# Side-chain substitutions in a minibinder against Ammonifex RNA 2',3'-cyclic phosphodiesterase

The target is RNA 2',3'-cyclic phosphodiesterase from Ammonifex.

Target sequence: MQEKWRLFWAVPLPASLRRQLVEVQRELGFSPRSVKWVEEENLHLTVRFLGDTEAGQVDPLREAVAARLTSIKAFSLEVEKLGAFPSLKHPRVIWVGVKAHPSLFLLYQAVEEAVRGLGFAPATQPFSPHITLGRVRERAVVPGDHRWAERSYTFTPFLVDELVLYRSFLTPRGPIYSRVAAVRLSGA

Starting binder sequence: NDEDEYEYLDDEEYERLEQIAYRLAEIWERYKDEMSPEEAEALEEIVARMMRRLQRAAWGRRRARQ

All structures and binding outcomes described here are computed, and none comes from a measurement.

## The first helix and target Leu106

Step 1 introduces Ala25Ser into the binder's first helix. Predicted affinity falls sharply relative to the parent sequence, meaning the best design so far, here the starting one. Binder Ala25 rests its methyl group against target Leu106, whereas the serine variant cannot be placed reliably on the target. A hydroxyl may be costly to bury beside leucine without a hydrogen-bond partner.

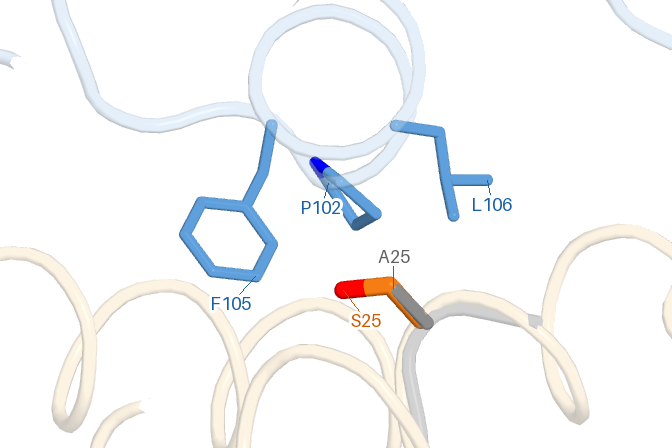
Ala25Ser near target Pro102, Phe105 and Leu106, with the old side chain in gray, the new one in orange and target residues in blue. In every panel, a dashed line is a polar contact in that particular model; only those that persist from model to model count as bonds in the text.

In step 2, the prediction is that Ala25Val greatly weakens binding. The alanine contact with target Leu106 again gives way to an uncertain binding mode. Because valine is nonpolar, polarity alone cannot explain both results. Limited space is a plausible factor, as is the lower helix propensity of serine and valine. Ala25 stays.

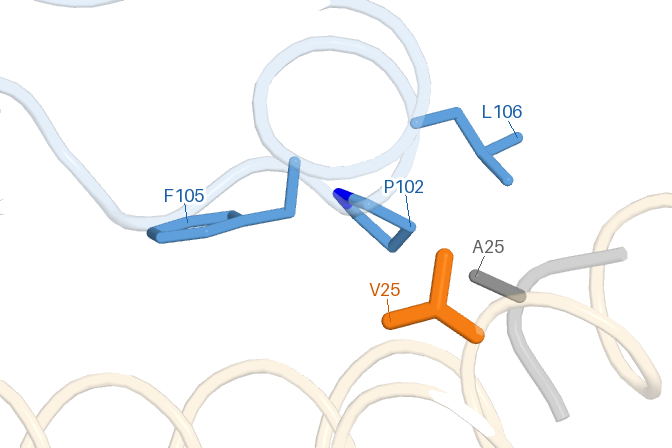
Ala25Val with target Pro102, Phe105 and Leu106.

Step 3 pairs Glu29Lys with Ala48Ser, yielding a binder expected to grip the target far more firmly than the parent sequence. Binder Glu29 hydrogen-bonds to the backbone of target Lys73; Lys29 instead lies against target Ser71 and hydrogen-bonds to it, while keeping the contact with target Leu106. On the second helix, Ala48 only grazes target Ala100, but Ser48 forms a hydrogen bond to its backbone.

The binder also shifts. Its Glu26 and Arg63 meet target Leu106 and Pro86, respectively, and its Glu18 and Leu54 leave target Phe105. The new hydrogen bonds may favor this placement, but neither substitution can be credited alone. Both enter the parent sequence.

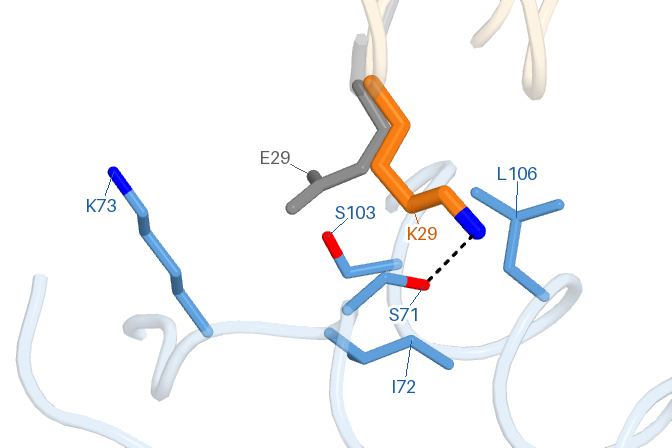
Glu29Lys with target Ser71, Ile72, Lys73, Ser103 and Leu106.

## The second helix, from target Pro102 to Pro126

Following Glu44Ile in step 4, modelled affinity drops far below that of the new parent sequence. Both side chains touch target Pro102, but elsewhere binder Asp33 loses its salt bridge to target Lys73. A rigid, nonpolar side chain that branches at the beta carbon may suit this helical site poorly, and the substitution is dropped.

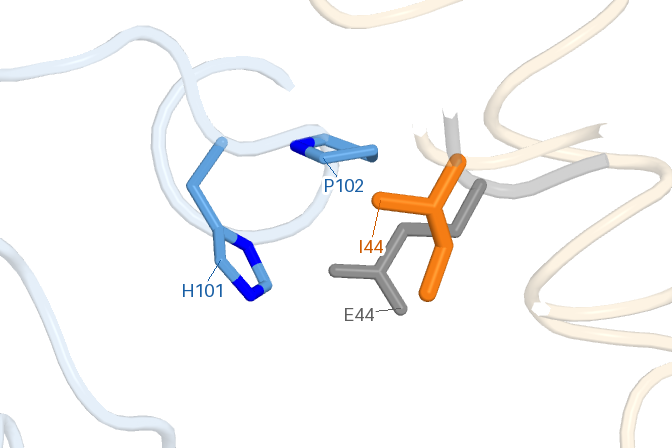
Glu44Ile beside target His101 and Pro102.

Step 5 combines Ala58Thr and Gln66Met, which are predicted to weaken binding substantially. Binder Thr58 retains alanine's contact with target Pro126, and Met66 settles against target Phe85 and Pro86, which Gln66 hardly reaches. These contacts do not explain the loss. Threonine could crowd the proline or strain the helix, but its effect is not isolated. Neither substitution is kept.

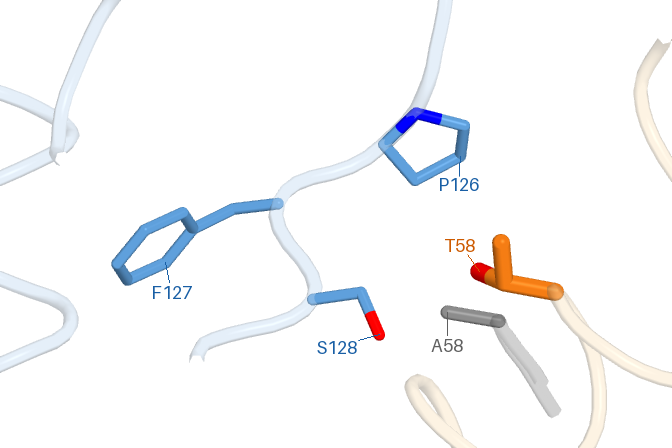
Ala58Thr beside target Pro126, Phe127 and Ser128.

Val47Ile, in step 6, gives a binder computed to hold the target less firmly than the parent sequence. Either residue sits against target Pro102, and binder Arg62 gains a hydrogen bond to target Gln125. The extra carbon finds no new partner, which suggests that valine already fills the available space. Val47 is retained.

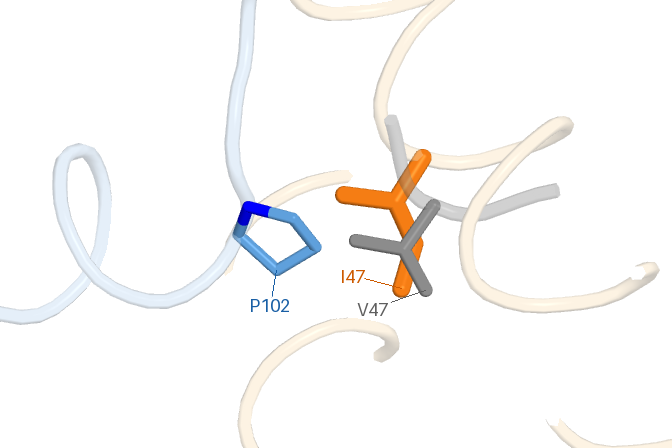
Val47Ile next to target Pro102.

With Met51Phe in step 7, predicted affinity rises greatly over that of the parent sequence. Binder Met51 contacts target Phe105, while Phe51 spans both target Pro102 and Phe105. The broad, rigid ring probably covers this nonpolar patch better than flexible methionine does. Binder Glu44 also gains a salt bridge to target Lys99, although binder Arg62 and Arg63 lose their packing against target Phe85 and Pro86. Phe51 joins the parent sequence.

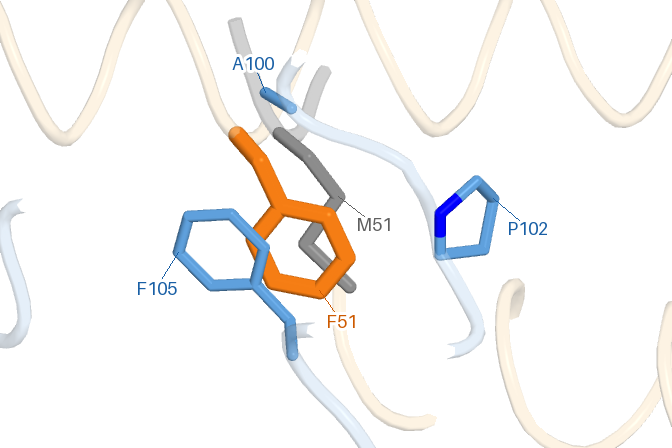
Met51Phe with target Ala100, Pro102 and Phe105.

## Around target Lys99, Pro102 and Leu106

In step 8, the expectation is that Glu44His and Glu45Gln together weaken binding. Both binder glutamates form salt bridges with target Lys99. His44 keeps only the contact with target Pro102, and Gln45 has no persistent partner. Binder Trp28 also leaves target His101, while binder Arg62 regains target Phe85. Removing both negative charges near the lysine is a plausible cause, and the pair is discarded.

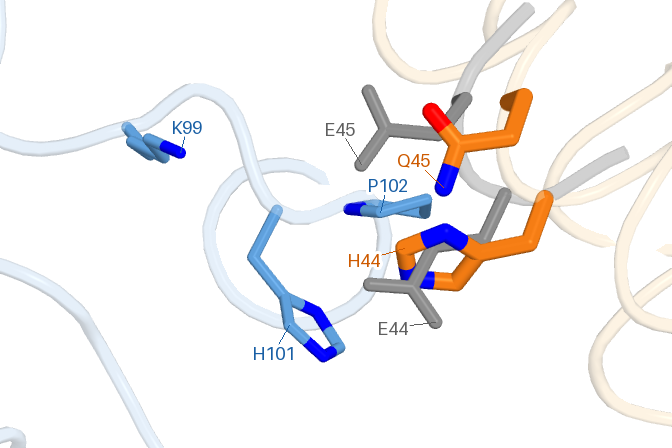
Glu44His and Glu45Gln with target Lys99, His101 and Pro102.

Glu44Leu, in step 9, yields a binder with a looser predicted grip than the parent sequence. Leucine preserves the contact with target Pro102 but cannot pair with target Lys99. Added contacts from binder Arg62 and Gln66 to target Phe85 and Pro86 apparently do not compensate. Together with the isoleucine result, this suggests that position 44 prefers a polar side chain, and glutamate stays.

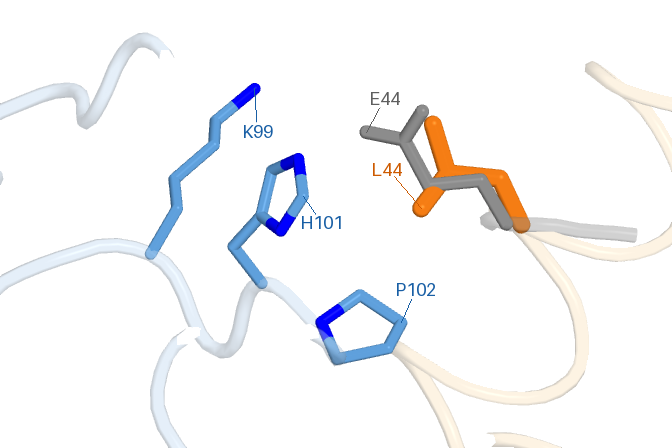
Glu44Leu with target Lys99, His101 and Pro102.

Step 10 tests Ala25Gln, and computed affinity decreases steeply from that of the parent sequence. Where alanine fits against target Leu106, the glutamine variant has no dependable placement. Serine, valine and glutamine differ in polarity and shape, but all are larger than alanine, so a tight space is the simplest shared explanation. Ala25 is kept.

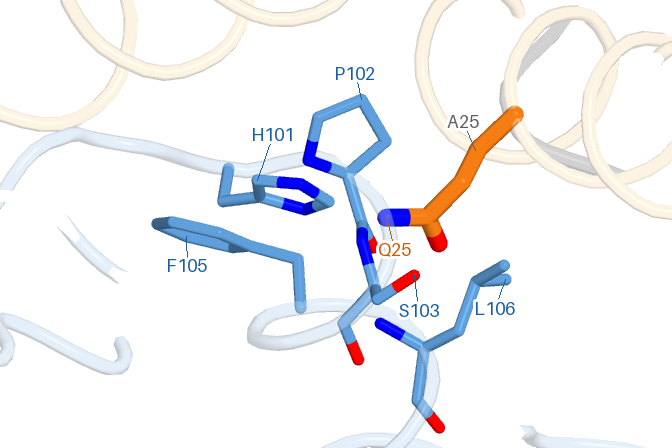
The Ala25Gln variant laid onto the earlier design's pose, with target His101, Pro102, Ser103, Phe105 and Leu106.

## The target loops and the binder's ends

Step 11 combines Asp2Asn and Arg63Ala, which are predicted to leave binding essentially unchanged. Binder position 2 has no lasting target contact in either form. Binder Arg63 only brushes target Pro86 and Ser87, whereas Ala63 rests against that proline. Binder Gln55 and Arg62 gain contacts with target Pro129 and Phe85. These additions seem to bring little net benefit, and the parent sequence stands.

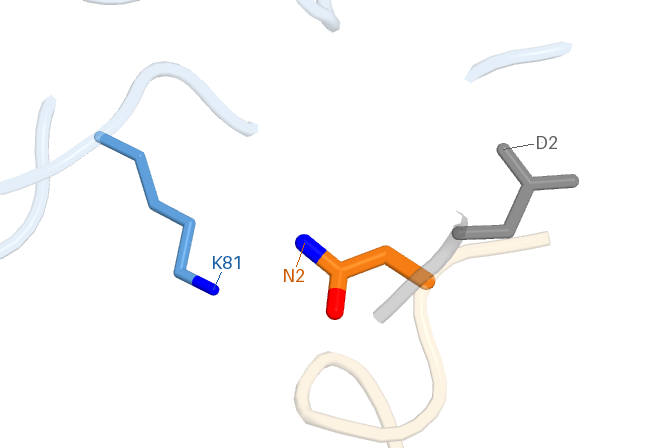
Asp2Asn with target Lys81, shown with the old binder laid onto the new pose.

Lys29Gln with Ser48Lys, in step 12, produces a binder expected to hold the target less tightly than the parent sequence. Binder Gln29 still touches target Leu106 and hydrogen-bonds to the backbone of target Ser71, but lacks lysine's packing against that serine. Binder Lys48 gives up serine's hydrogen bond to the target Ala100 backbone and leans on target Pro102.

Binder Glu26, Trp28 and Glu44 lose their respective contacts with target Leu106, His101 and Lys99. In exchange, binder Gln55 bonds to the target Val98 backbone, and binder Arg62 and Gln66 reach target Phe85 and Pro86. A long lysine may fit poorly where serine approaches the backbone, although the two substitutions cannot be separated. Neither is carried forward.

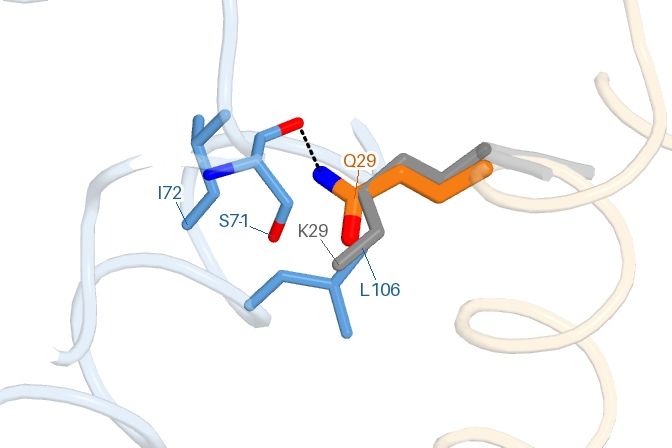
Lys29Gln with target Ser71, Ile72 and Leu106.

After Lys32Arg in step 13, predicted affinity stays near that of the parent sequence. Binder Lys32 has no stable partner on the target, and Arg32 only skims target Lys73 and Ser103. Binder Glu26 loses its contact with target Leu106 at no evident cost. The swap preserves charge at the rim of the interface, which may explain its neutrality. It is not adopted.

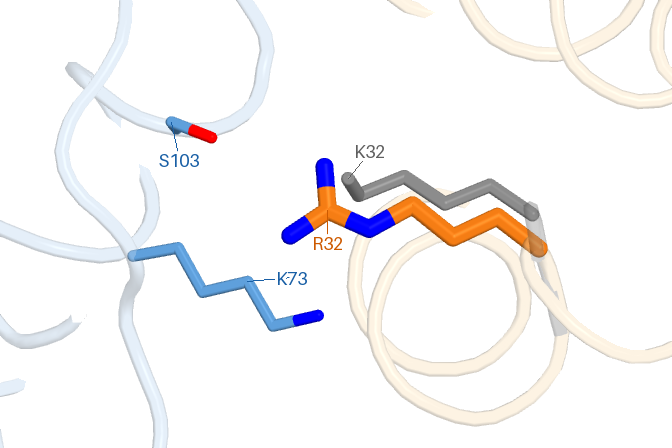
Lys32Arg near target Lys73 and Ser103.

In step 14, the prediction is that Tyr6Phe makes little difference to binding. Binder Tyr6, in a loop, has a glancing contact with target Pro86, and Phe6 makes no consistent contact. The hydroxyl therefore appears to contribute little, and the parent sequence is retained.

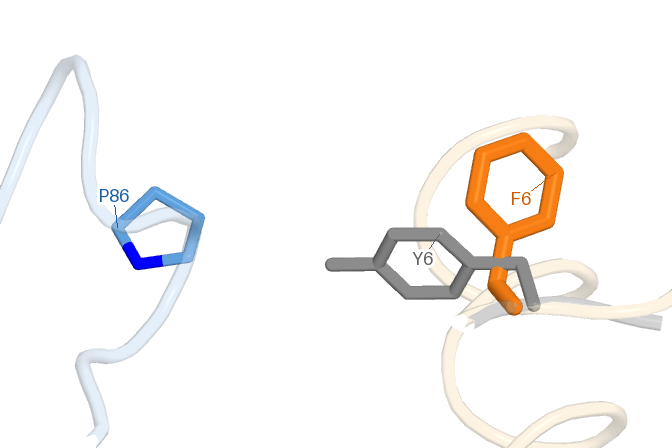
Tyr6Phe near target Pro86.

## The second helix and the N-terminal loop

Glu44Gln, in step 15, yields a binder modelled to grip about as firmly as the parent sequence. Glutamine keeps the contact with target Pro102 but loses the salt bridge to target Lys99, and binder Glu26 parts from target Leu106. Charge at position 44 thus appears dispensable, at least while binder Glu45 remains. Glutamine shares glutamate's length, flexibility and polar tip, a combination that isoleucine, leucine and histidine lack. With no gain, Glu44 stays.

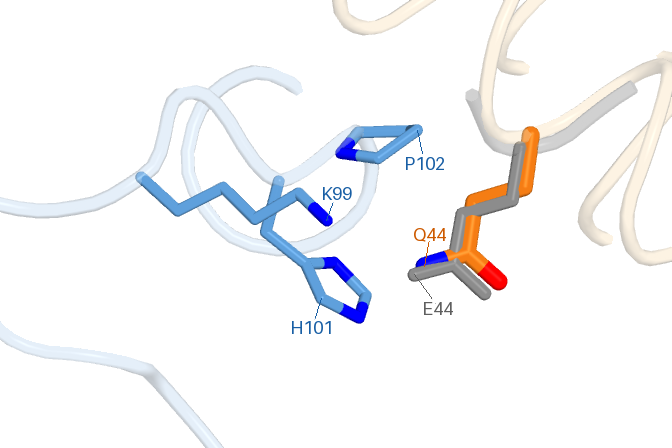
Glu44Gln with target Lys99, His101 and Pro102.

Step 16 tests Asp2Asn alone, and computed affinity is roughly maintained. Neither side chain engages the target steadily from this binder loop, consistent with the neutral result of step 11. The parent sequence is unchanged.

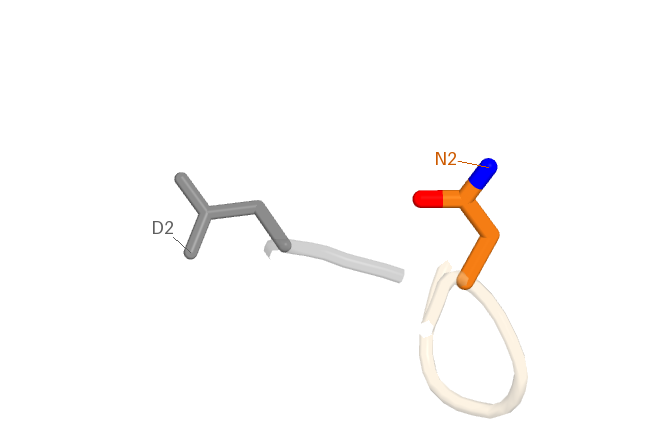
Asp2Asn with the old binder laid onto the new pose and no target residue near enough to draw.

In step 17, Phe51Ile is expected to leave binding about level with the parent sequence. Isoleucine covers target Pro102 and Phe105, as phenylalanine does, and adds target Ala100. Binder Glu18 and Ala21 gain contacts with target Phe105, and Glu18 hydrogen-bonds to target Gln109. Meanwhile, binder Trp28, Glu44 and Ser48 lose their links to target His101, Lys99 and Ala100, respectively.

These changes may offset each other. An aromatic ring seems unnecessary at position 51, since what phenylalanine and isoleucine share, and methionine lacks here, is nonpolar contact with both target Pro102 and Phe105. Phe51 remains.

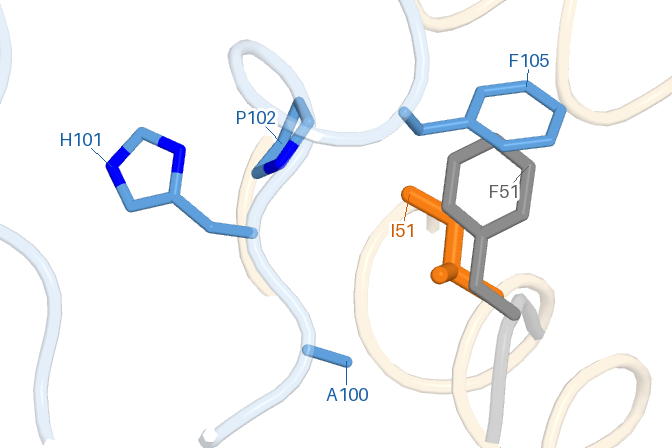
Phe51Ile with target Ala100, His101, Pro102 and Phe105.

Arg62Pro, in step 18, gives a binder predicted to hold on about as well as the parent sequence. Binder Arg62 hydrogen-bonds to target Gln125, while proline has no sustained contact. Proline usually disrupts helices, but so near the end of the chain it may disturb little, and the lost bond appears minor. The substitution is not adopted.

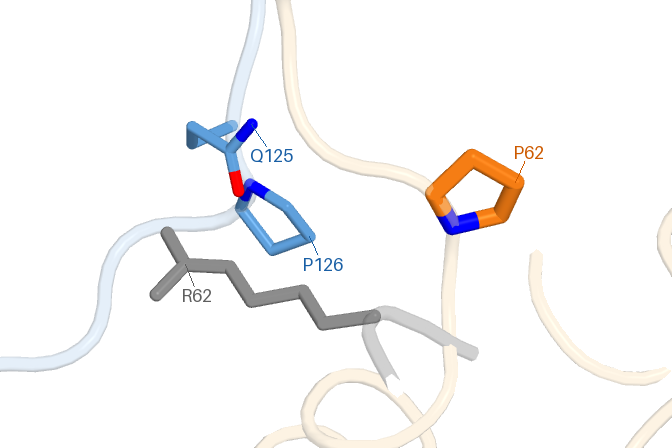
Arg62Pro near target Gln125 and Pro126.

## The interface as a whole

The best design is the one from step 7, which carries Glu29Lys, Ala48Ser and Met51Phe and is predicted to bind far better than the starting sequence.

Final binder sequence: NDEDEYEYLDDEEYERLEQIAYRLAEIWKRYKDEMSPEEAEALEEIVSRMFRRLQRAAWGRRRARQ

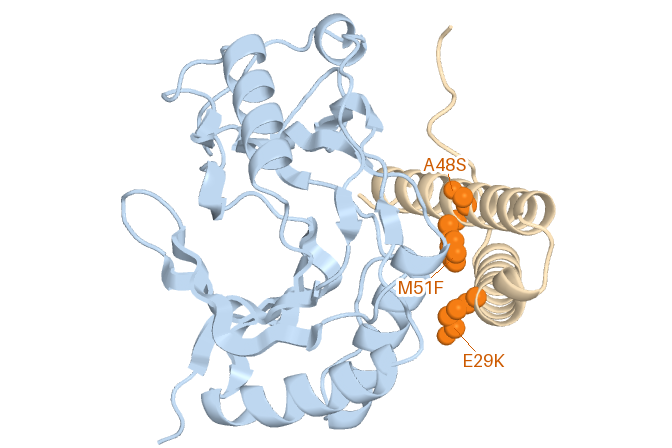
The final complex, with the target in pale blue, the binder in pale orange and side chains that differ from the start as orange spheres.

The predictions favor a close nonpolar fit to the target helix bearing Pro102, Phe105 and Leu106. On the binder, this means alanine at 25, valine at 47, and a hydrophobic residue at 51, phenylalanine or isoleucine, that reaches both target Pro102 and Phe105. Binder Tyr22 and Trp28 also line this patch, and binder Tyr14 and Trp59 meet target Pro126 and Phe85, though none of these is tested by substitution.

Around that core, the predictions favor polar side chains. Binder Lys29 and Ser48, supported only as a pair, hydrogen-bond to target Ser71 and the target Ala100 backbone. Position 44 does best with glutamate or glutamine, alongside binder Glu45 near target Lys99.

They disfavor enlarging position 25 or 47, placing isoleucine or leucine at 44, and the pairs Glu44His with Glu45Gln, Ala58Thr with Gln66Met, and Lys29Gln with Ser48Lys. The substitutions tried at binder positions 2, 6, 32, 62 and 63 have little effect, and extra contacts at the periphery do not by themselves signal stronger predicted binding.